The surface this antibody Fv covers on Pseudomonas ribosome modulation factor includes an arginine-rich N-terminal stretch and a loop running into a helix that begins with arginine and lysine.

Target sequence: MNRREYIDPVYYEGRSGRQDHTSKYACPFGYLTRKWSWWTAGWNDMDMELQLEAQEQSAAAAAPDANSFAA

Starting design: VH: EVQLQQSGAELVRAGSSVKMSCKASGYTFTNHAMNWVKQRPGQGLEWIGYINPRNGITKYNEKFKGKTTLTVDKSSSTAYMQLRSLTSEDSAVYFCARPSIRLDSDAFEYWGQGTTLTVSS VL: DIQMTQTTSSLSASLGDRVTISCRASQDIYDFLNWYQQKPDGTVSLLIYYADKLQSGVPSRFSGSGSGTDYSLTISNLEQEDIATYFCQQDFSVHYTFGGGTKLEIK

Predicted starting complex, target first:
Amino acid sequence: MNRREYIDPVYYEGRSGRQDHTSKYACPFGYLTRKWSWWTAGWNDMDMELQLEAQEQSAAAAAPDANSFAA
Amino acid sequence: EVQLQQSGAELVRAGSSVKMSCKASGYTFTNHAMNWVKQRPGQGLEWIGYINPRNGITKYNEKFKGKTTLTVDKSSSTAYMQLRSLTSEDSAVYFCARPSIRLDSDAFEYWGQGTTLTVSS
Amino acid sequence: DIQMTQTTSSLSASLGDRVTISCRASQDIYDFLNWYQQKPDGTVSLLIYYADKLQSGVPSRFSGSGSGTDYSLTISNLEQEDIATYFCQQDFSVHYTFGGGTKLEIK
Repeated sequence: MNRREYIDPVYYEGRSGRQDHTSKYACPFGYLTRKWSWWTAGWNDMDMELQLEAQEQSAAAAAPDANSFAA
Repeated sequence: EVQLQQSGAELVRAGSSVKMSCKASGYTFTNHAMNWVKQRPGQGLEWIGYINPRNGITKYNEKFKGKTTLTVDKSSSTAYMQLRSLTSEDSAVYFCARPSIRLDSDAFEYWGQGTTLTVSS
Repeated sequence: DIQMTQTTSSLSASLGDRVTISCRASQDIYDFLNWYQQKPDGTVSLLIYYADKLQSGVPSRFSGSGSGTDYSLTISNLEQEDIATYFCQQDFSVHYTFGGGTKLEIK
């Protein structure tokens, strides 16, 4: 039987959890279950997005500024 | 062998509270959510909520928020359900049920034998 | 909330018959549909999960089918031990909901 693709709504709960600084270990769903898997994927995706934002902000902060004329 | 052994029948007066138990054996208690289900005669089955025993986090059916408190005792592998402010509407059989560890289903693979609650005036 | 409807509340059939019990969801549940059996003594057990997967230890005369909003449980070669009430349940949503049940009797 061919299953149709879907996005479990719990994925978005996982994303929101990470954005709100909820620990990965505060997942409400049982380990290795379907809803745990979707929650964890959402949490991990948001975590990666936040890390990329932080790297971009660090790169922007390292840009030369007006004090470079002192050299 | 997985077993869920529930506490015995309760006869209680309206307005009081009751706390029933579900003792789990045959598996790692903290690896699986524990669900609770209500069955009134003629009204079928209603999901009440669950608790994740590892971290104590609960989710409730909105209908049962304020009525129900779910807890666990990890050291005895026992889940508890407390019902407060009892009325005749709370007279029912209550089951604990445990899902499988599966990526394709949350189905309740194991069920306790049920606890009958009778609320008298 | 996702409402689960079993329009047939009771059903009579003869030993050896093939019976089909229907279940309808109020929205698409993407095959996340389970079937439970409750024996007359109150014992509940899982029969079918994920619409069509047979739980371990369940006789092969039980089968599930359907998709979208419409699902069925089929019992072929009906036996005396199949006297029970059958419930469908969706687990697509975190708020799990059950059908009203179909009571099966042998005539």

A prediction model supplies all the structures and binding effects described here, and none is measured in a lab. Antibody residues are marked HC (heavy chain) or LC (light chain) and numbered sequentially along each chain; unmarked residues are the target's. Each round modifies the baseline, the best design so far.

## Round 1: HC 102 and 103, LC 92

Q: What follows from HC p.Arg102Leu/p.Leu103Pro and LC p.Phe92Glu? HC Arg102 pairs backbones with Arg34, and HC Leu103 grazes Leu32 through Arg34 and Ser37. LC Phe92 packs against Tyr6 and Pro9, its backbone hydrogen-bonding to Lys35.

A: A large predicted loss, with no reliable pose. Proline may distort CDR-H3, or glutamate may sit poorly against nonpolar rings.

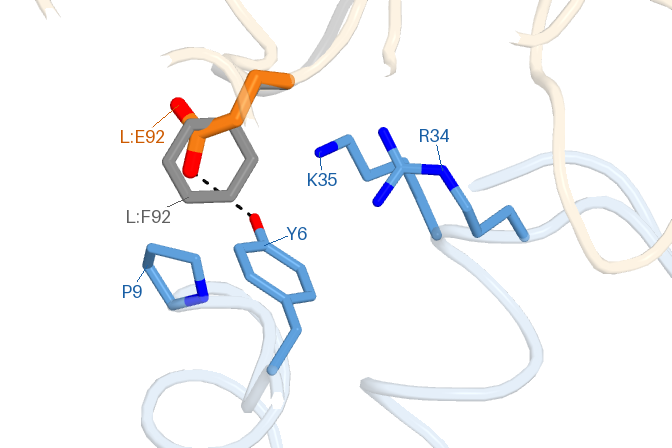
LC p.Phe92Glu near Tyr6, Pro9, Arg34 and Lys35, with the old side chain gray, the new one orange and target residues blue. Only one of the repeated predictions is pictured each time, with dashes for its possible hydrogen bonds; the description keeps to bonds found in a majority of the models.

## Round 2: HC 33, 50 and 58

Q: What about HC p.Ala33Asp/p.Tyr50Asn/p.Thr58Ile? HC Tyr50 rests on Pro28 and Phe29 and hydrogen-bonds to the Pro28 backbone; the other two lack steady contacts.

A: Predicted binding is improved, and this becomes the baseline. HC Asn50 keeps the hydrogen bond, HC Asp33 adds one to the Gly30 backbone, and HC Ile58 makes no steady contact. Short polar side chains seem to suit this loop's accessible backbone.

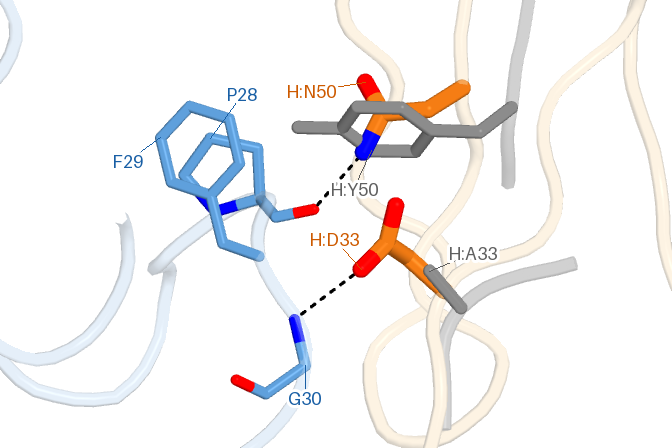
HC p.Ala33Asp/p.Tyr50Asn beside Pro28, Phe29 and Gly30.

## Round 3: HC 102, LC 93

Q: How do HC p.Arg102Gly and LC p.Ser93Arg fare? HC Arg102 holds Arg34 backbone to backbone, while LC Ser93 only brushes Lys35.

A: The pair is predicted to strengthen binding and is carried forward. HC Gly102 bonds to both the Leu32 and Arg34 backbones, and LC Arg93 packs against Pro9. Glycine's flexibility may let CDR-H3 settle closer.

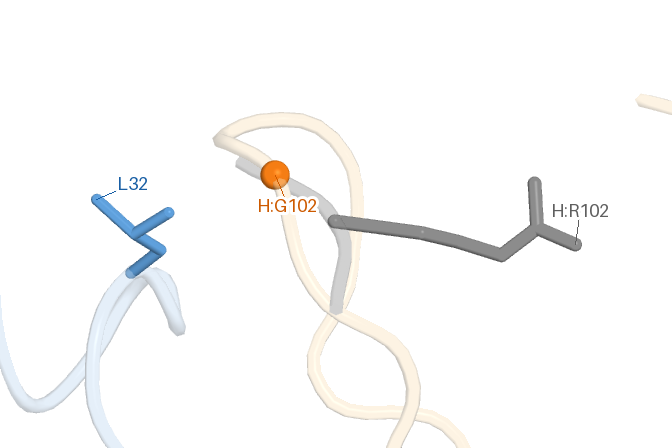
HC p.Arg102Gly next to Leu32.

## Round 4: HC 52 and 101

Q: What does HC p.Asn52Asp/p.Ile101Leu do? HC Asn52 hydrogen-bonds to the Cys27 and Phe29 backbones and touches Pro28; HC Ile101 leans on Leu32.

A: Predicted binding is sharply reduced. Both new residues hardly reach the target, and HC Asn31 and HC Asp33 lose backbone bonds. A second carboxylate near HC Asp33 could be unfavorable, though leucine's different branching may also matter.

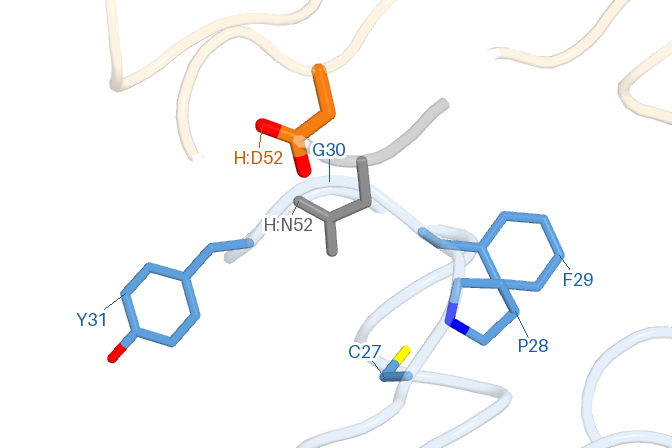
HC p.Asn52Asp along the loop from Cys27 to Tyr31.

## Round 5: HC 52 and 106

Q: And HC p.Asn52Met/p.Asp106Asn? HC Asn52 bonds to the Cys27 and Phe29 backbones. HC Asp106 meets Arg34 and Lys35 through salt bridges, packing and bonds to their backbones.

A: A predicted gain makes this the baseline. HC Met52 lies against Pro28 and Gly30, HC Asn106 keeps the backbone bonds, and HC Asn55 and HC Leu103 gain packing on Ala26 and Leu32, respectively. Better nonpolar fit may outweigh the lost polar contacts.

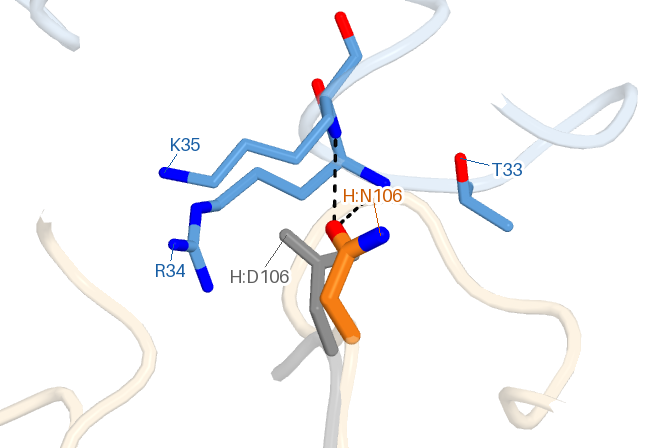
HC p.Asp106Asn beside Thr33, Arg34 and Lys35.

## Round 6: HC 103, LC 32

Q: What happens with HC p.Leu103Gln and LC p.Phe32Arg? HC Leu103 contacts Leu32, and LC Phe32 sits against Tyr6 and Arg34.

A: Predicted binding is greatly reduced, and no dependable pose emerges. Both substitutions make hydrophobic contacts polar, and the new arginine may repel Arg34.

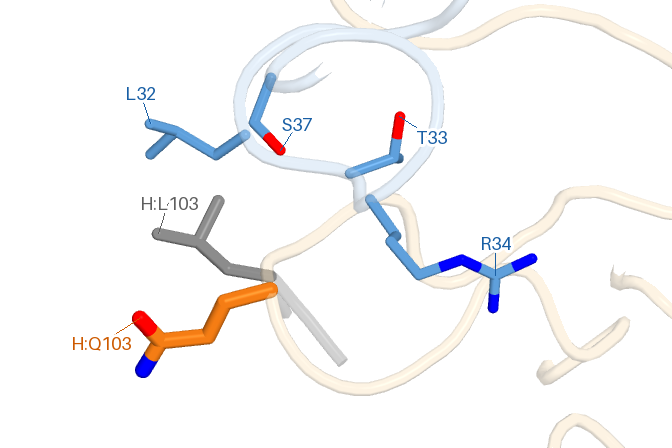
HC p.Leu103Gln overlaid on the baseline pose near Leu32, Thr33, Arg34 and Ser37.

## Round 7: HC 50, 57 and 105

Q: What comes of HC p.Asn50Arg/p.Ile57Trp/p.Ser105Glu? HC Asn50 bonds to the Pro28 backbone, HC Ile57 covers Ala26 and Pro28, and HC Ser105 pairs backbones with Arg34.

A: The trio is predicted to weaken binding severely, and the model cannot place the antibody confidently. All three side chains grow, so crowding is plausible, especially around Pro28.

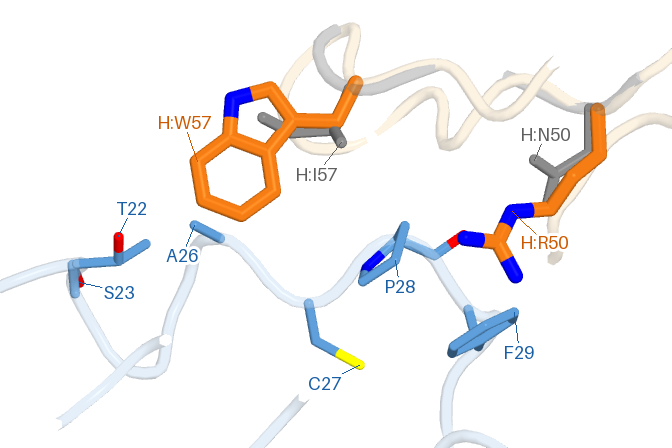
HC p.Asn50Arg/p.Ile57Trp overlaid on the baseline pose near Ala26, Cys27, Pro28 and Phe29.

## Round 8: LC 50 and 94

Q: Where does LC p.Tyr50Asp/p.Val94Gln lead? LC Tyr50 packs against Arg3 and bonds to it through its own backbone; LC Val94 touches Phe29 and Lys35.

A: To a large predicted loss. LC Asp50 forms a salt bridge with Arg3, but LC Asp31 loses its own, and LC Gln94 retains only Phe29. The added acid seems merely to replace an existing partner.

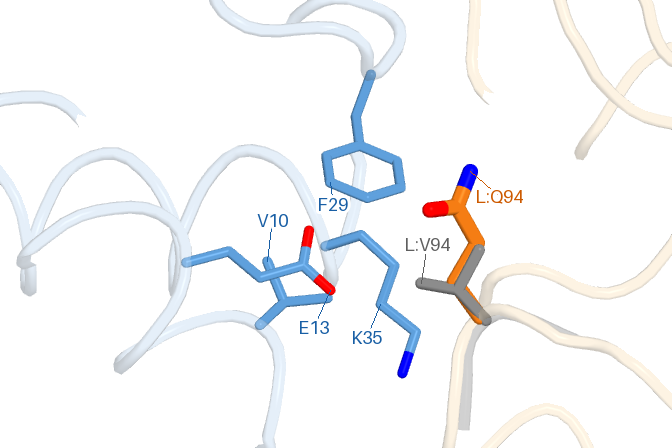
LC p.Val94Gln among Val10, Glu13, Phe29 and Lys35.

## Round 9: HC 105, LC 92

Q: How about HC p.Ser105Met and LC p.Phe92Trp? HC Ser105 pairs backbones with Arg34, while LC Phe92 rests on Pro9 and bonds to Lys35.

A: Predicted binding is much reduced. LC Trp92 trades Pro9 for packing on Val10 and Lys35, HC Met105 only skims Thr33, and both HC 105 and HC Asn106 lose their bonds to the Arg34 backbone. Extra bulk may shift the fit.

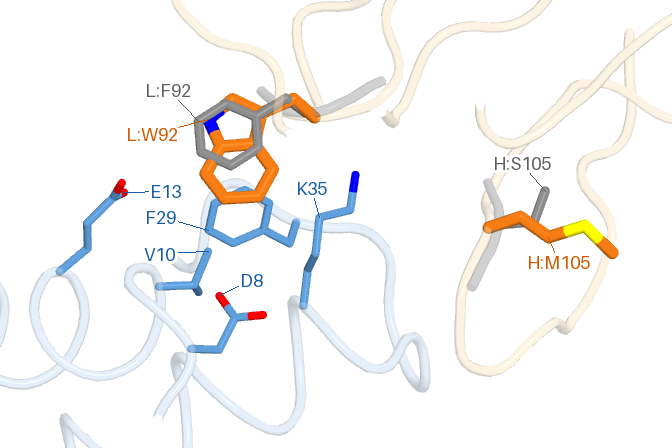
LC p.Phe92Trp and HC p.Ser105Met, with the old binder overlaid on the new pose, and Val10, Glu13, Phe29 and Lys35 drawn.

## Round 10: HC 59, LC 31

Q: What do HC p.Lys59Tyr and LC p.Asp31Phe bring? HC Lys59 forms a salt bridge with Glu13 and touches Pro28 and Phe29; LC Asp31 forms one with Arg3.

A: They are predicted to weaken binding markedly. HC Tyr59 hydrogen-bonds to Glu13 and LC Phe31 packs against Arg3, but both salt bridges disappear. Neutral rings apparently cannot replace this charge pairing.

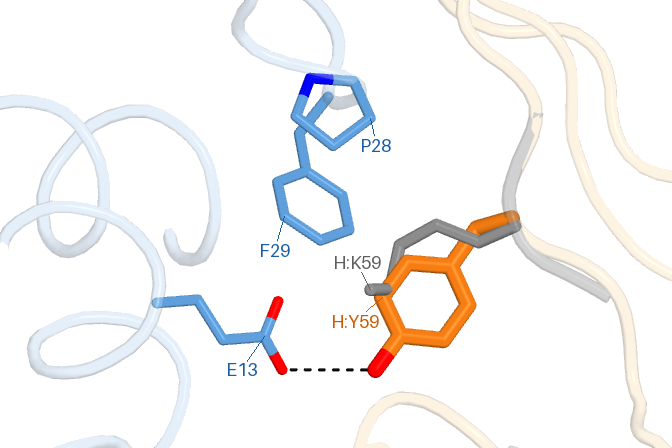
HC p.Lys59Tyr with Glu13, Pro28 and Phe29.

## Round 11: HC 52 and 106, LC 31

Q: What if HC p.Met52Asn/p.Asn106Asp restores two original residues, alongside LC p.Asp31Glu? HC Met52 covers Pro28 and Gly30, HC Asn106 bonds to the Arg34 and Lys35 backbones, and LC Asp31 pairs with Arg3.

A: Predicted binding is reduced. The old hydrogen bonds and salt bridges return, but the packing that round 5 added on Ala26 and Leu32 goes, again suggesting that fit matters. The longer LC Glu31 switches to Arg4, which may also contribute.

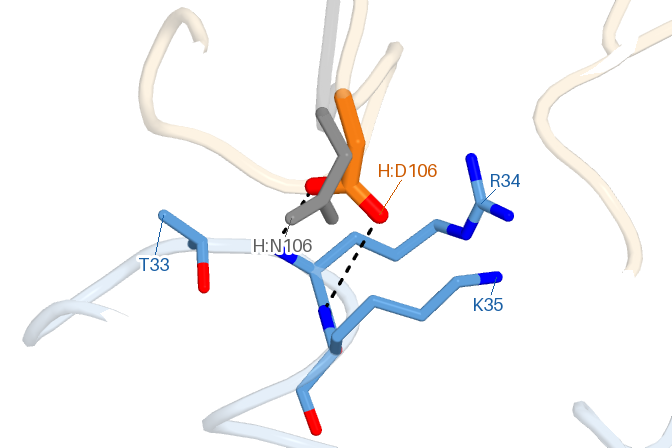
HC p.Asn106Asp beside Thr33, Arg34 and Lys35.

## Round 12: HC 103 to 105

Q: How does HC p.Leu103Arg/p.Asp104Lys/p.Ser105Asp perform? HC Leu103 touches Leu32, HC Asp104 grazes Arg34, and HC Ser105 bonds to its backbone.

A: The result is a predicted loss. HC Asp105 gains a salt bridge with Arg34, but neither new basic residue makes steady contact, and both HC 102 and HC 105 lose their Arg34 backbone bonds. That pairing and the Leu32 contact are probably worth more.

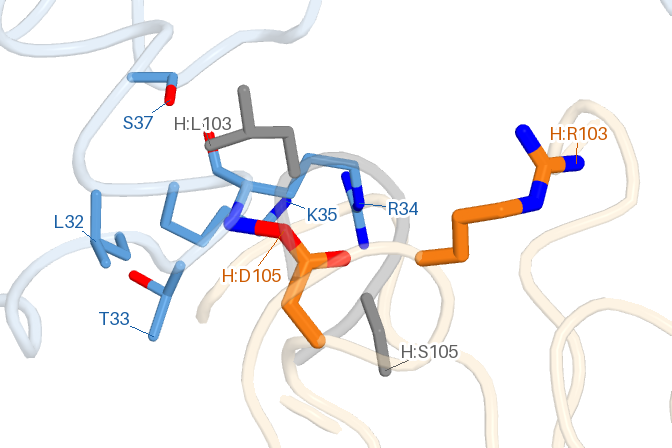
HC p.Leu103Arg/p.Ser105Asp near Leu32, Thr33, Arg34, Lys35 and Ser37.

## Round 13: HC 31, LC 94

Q: What is the effect of HC p.Asn31Trp and LC p.Val94Trp? HC Asn31 pairs backbones with Tyr31, and LC Val94 contacts Phe29 and Lys35.

A: The substitutions are predicted to weaken binding. Both tryptophans keep those contacts, with HC Trp31 adding packing on Tyr31 and LC Trp94 reaching Glu13. Yet HC Asn55, HC Leu103 and HC Asn106 each lose a packing contact, so the rings may nudge other loops aside.

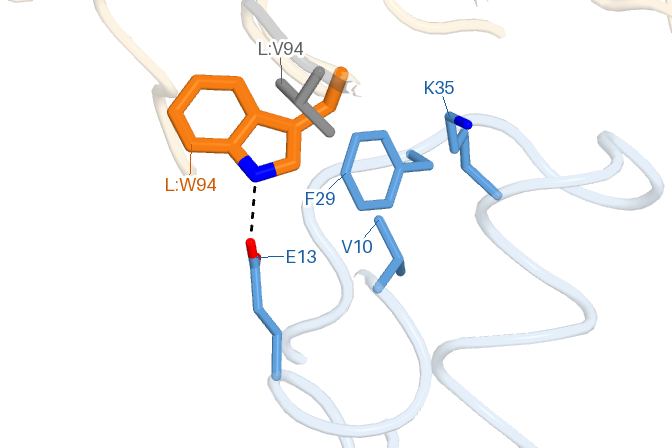
LC p.Val94Trp among Val10, Glu13, Phe29 and Lys35.

## Round 14: HC 31, LC 91

Q: What about HC p.Asn31Ser with LC p.Asp91Pro? HC Asn31 pairs backbones with Tyr31. LC Asp91 forms a salt bridge with Arg34, and its backbone bonds to Arg34 and Lys35.

A: Predicted binding is heavily reduced, leaving no trustworthy pose. Proline is the likelier cause, since it removes the charge and constrains CDR-L3, though it is not tried alone.

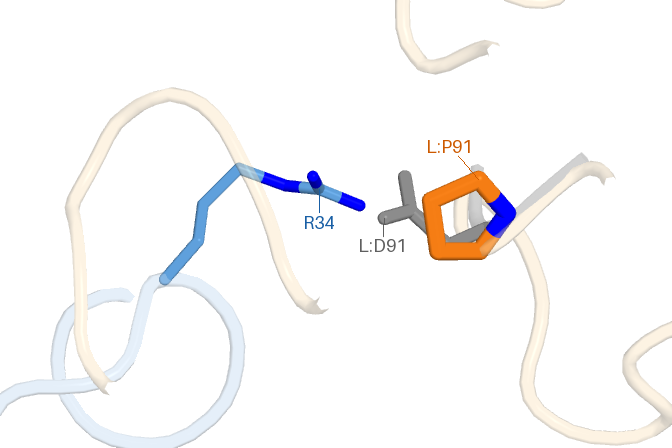
LC p.Asp91Pro overlaid on the baseline pose beside Arg34.

## Round 15: HC 104, LC 50

Q: How do HC p.Asp104Asn and LC p.Tyr50Glu turn out? HC Asp104 only brushes Arg34, whereas LC Tyr50 packs against and bonds to Arg3.

A: A large predicted loss, with no credible pose to explain it. As in round 8, an acid replaces the tyrosine, hinting that Arg3 is better served by a ring there.

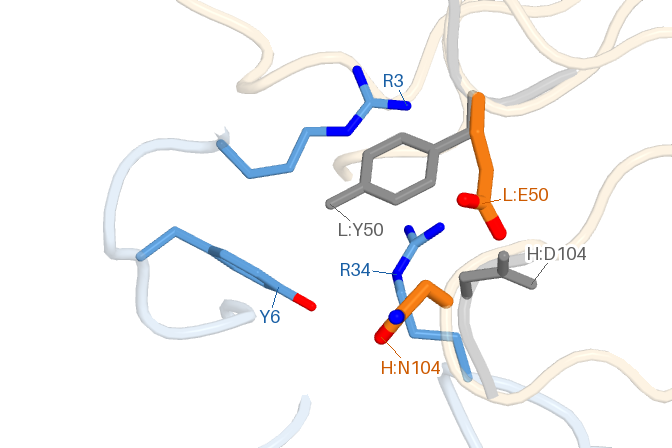
HC p.Asp104Asn and LC p.Tyr50Glu overlaid on the baseline pose near Arg3, Tyr6 and Arg34.

## What the target wants

The best design comes from round 5, combining HC p.Ala33Asp/p.Tyr50Asn/p.Asn52Met/p.Thr58Ile/p.Arg102Gly/p.Asp106Asn with LC p.Ser93Arg. Its interface is confidently modelled, and predicted binding is greatly improved over the start.

Final design: VH: EVQLQQSGAELVRAGSSVKMSCKASGYTFTNHDMNWVKQRPGQGLEWIGNIMPRNGIIKYNEKFKGKTTLTVDKSSSTAYMQLRSLTSEDSAVYFCARPSIGLDSNAFEYWGQGTTLTVSS VL: DIQMTQTTSSLSASLGDRVTISCRASQDIYDFLNWYQQKPDGTVSLLIYYADKLQSGVPSRFSGSGSGTDYSLTISNLEQEDIATYFCQQDFRVHYTFGGGTKLEIK

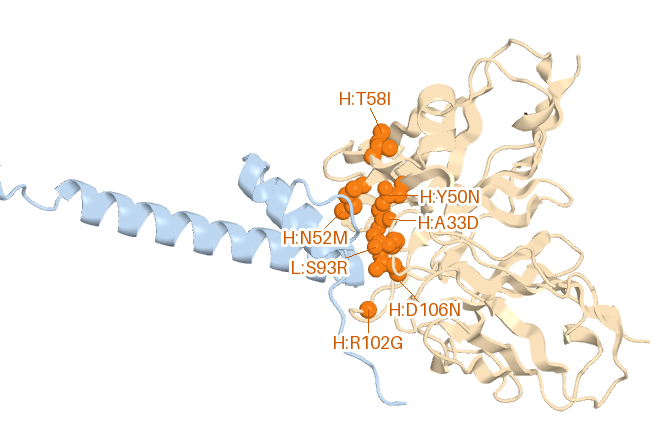
The final complex, with the target pale blue, the binder pale orange and side chains that differ from the start as orange spheres.

Because substitutions come in groups, individual roles remain inferences. Along Ala26 to Lys35, the predictions favor backbone hydrogen bonds from compact residues: HC Asn31, Asp33, Asn50, Asn55, Gly102, Ser105 and Asn106. Nonpolar side chains complete the fit, with HC Met52 and HC Ile57 on Pro28, HC Leu103 on Leu32 and LC Val94 on Phe29.

The predictions also favor keeping aspartates at LC 28, 31, 52 and 91 for Arg3, Arg4 and Arg34, and HC Lys59 for Glu13. Aromatic rings at LC 30, 32, 50 and 92 cover the arginines, Tyr6 and Pro9. They disfavor prolines in the contacting CDR3 loops, extra bulk near Pro28 and Phe29, and new charges that cost packing or backbone bonds.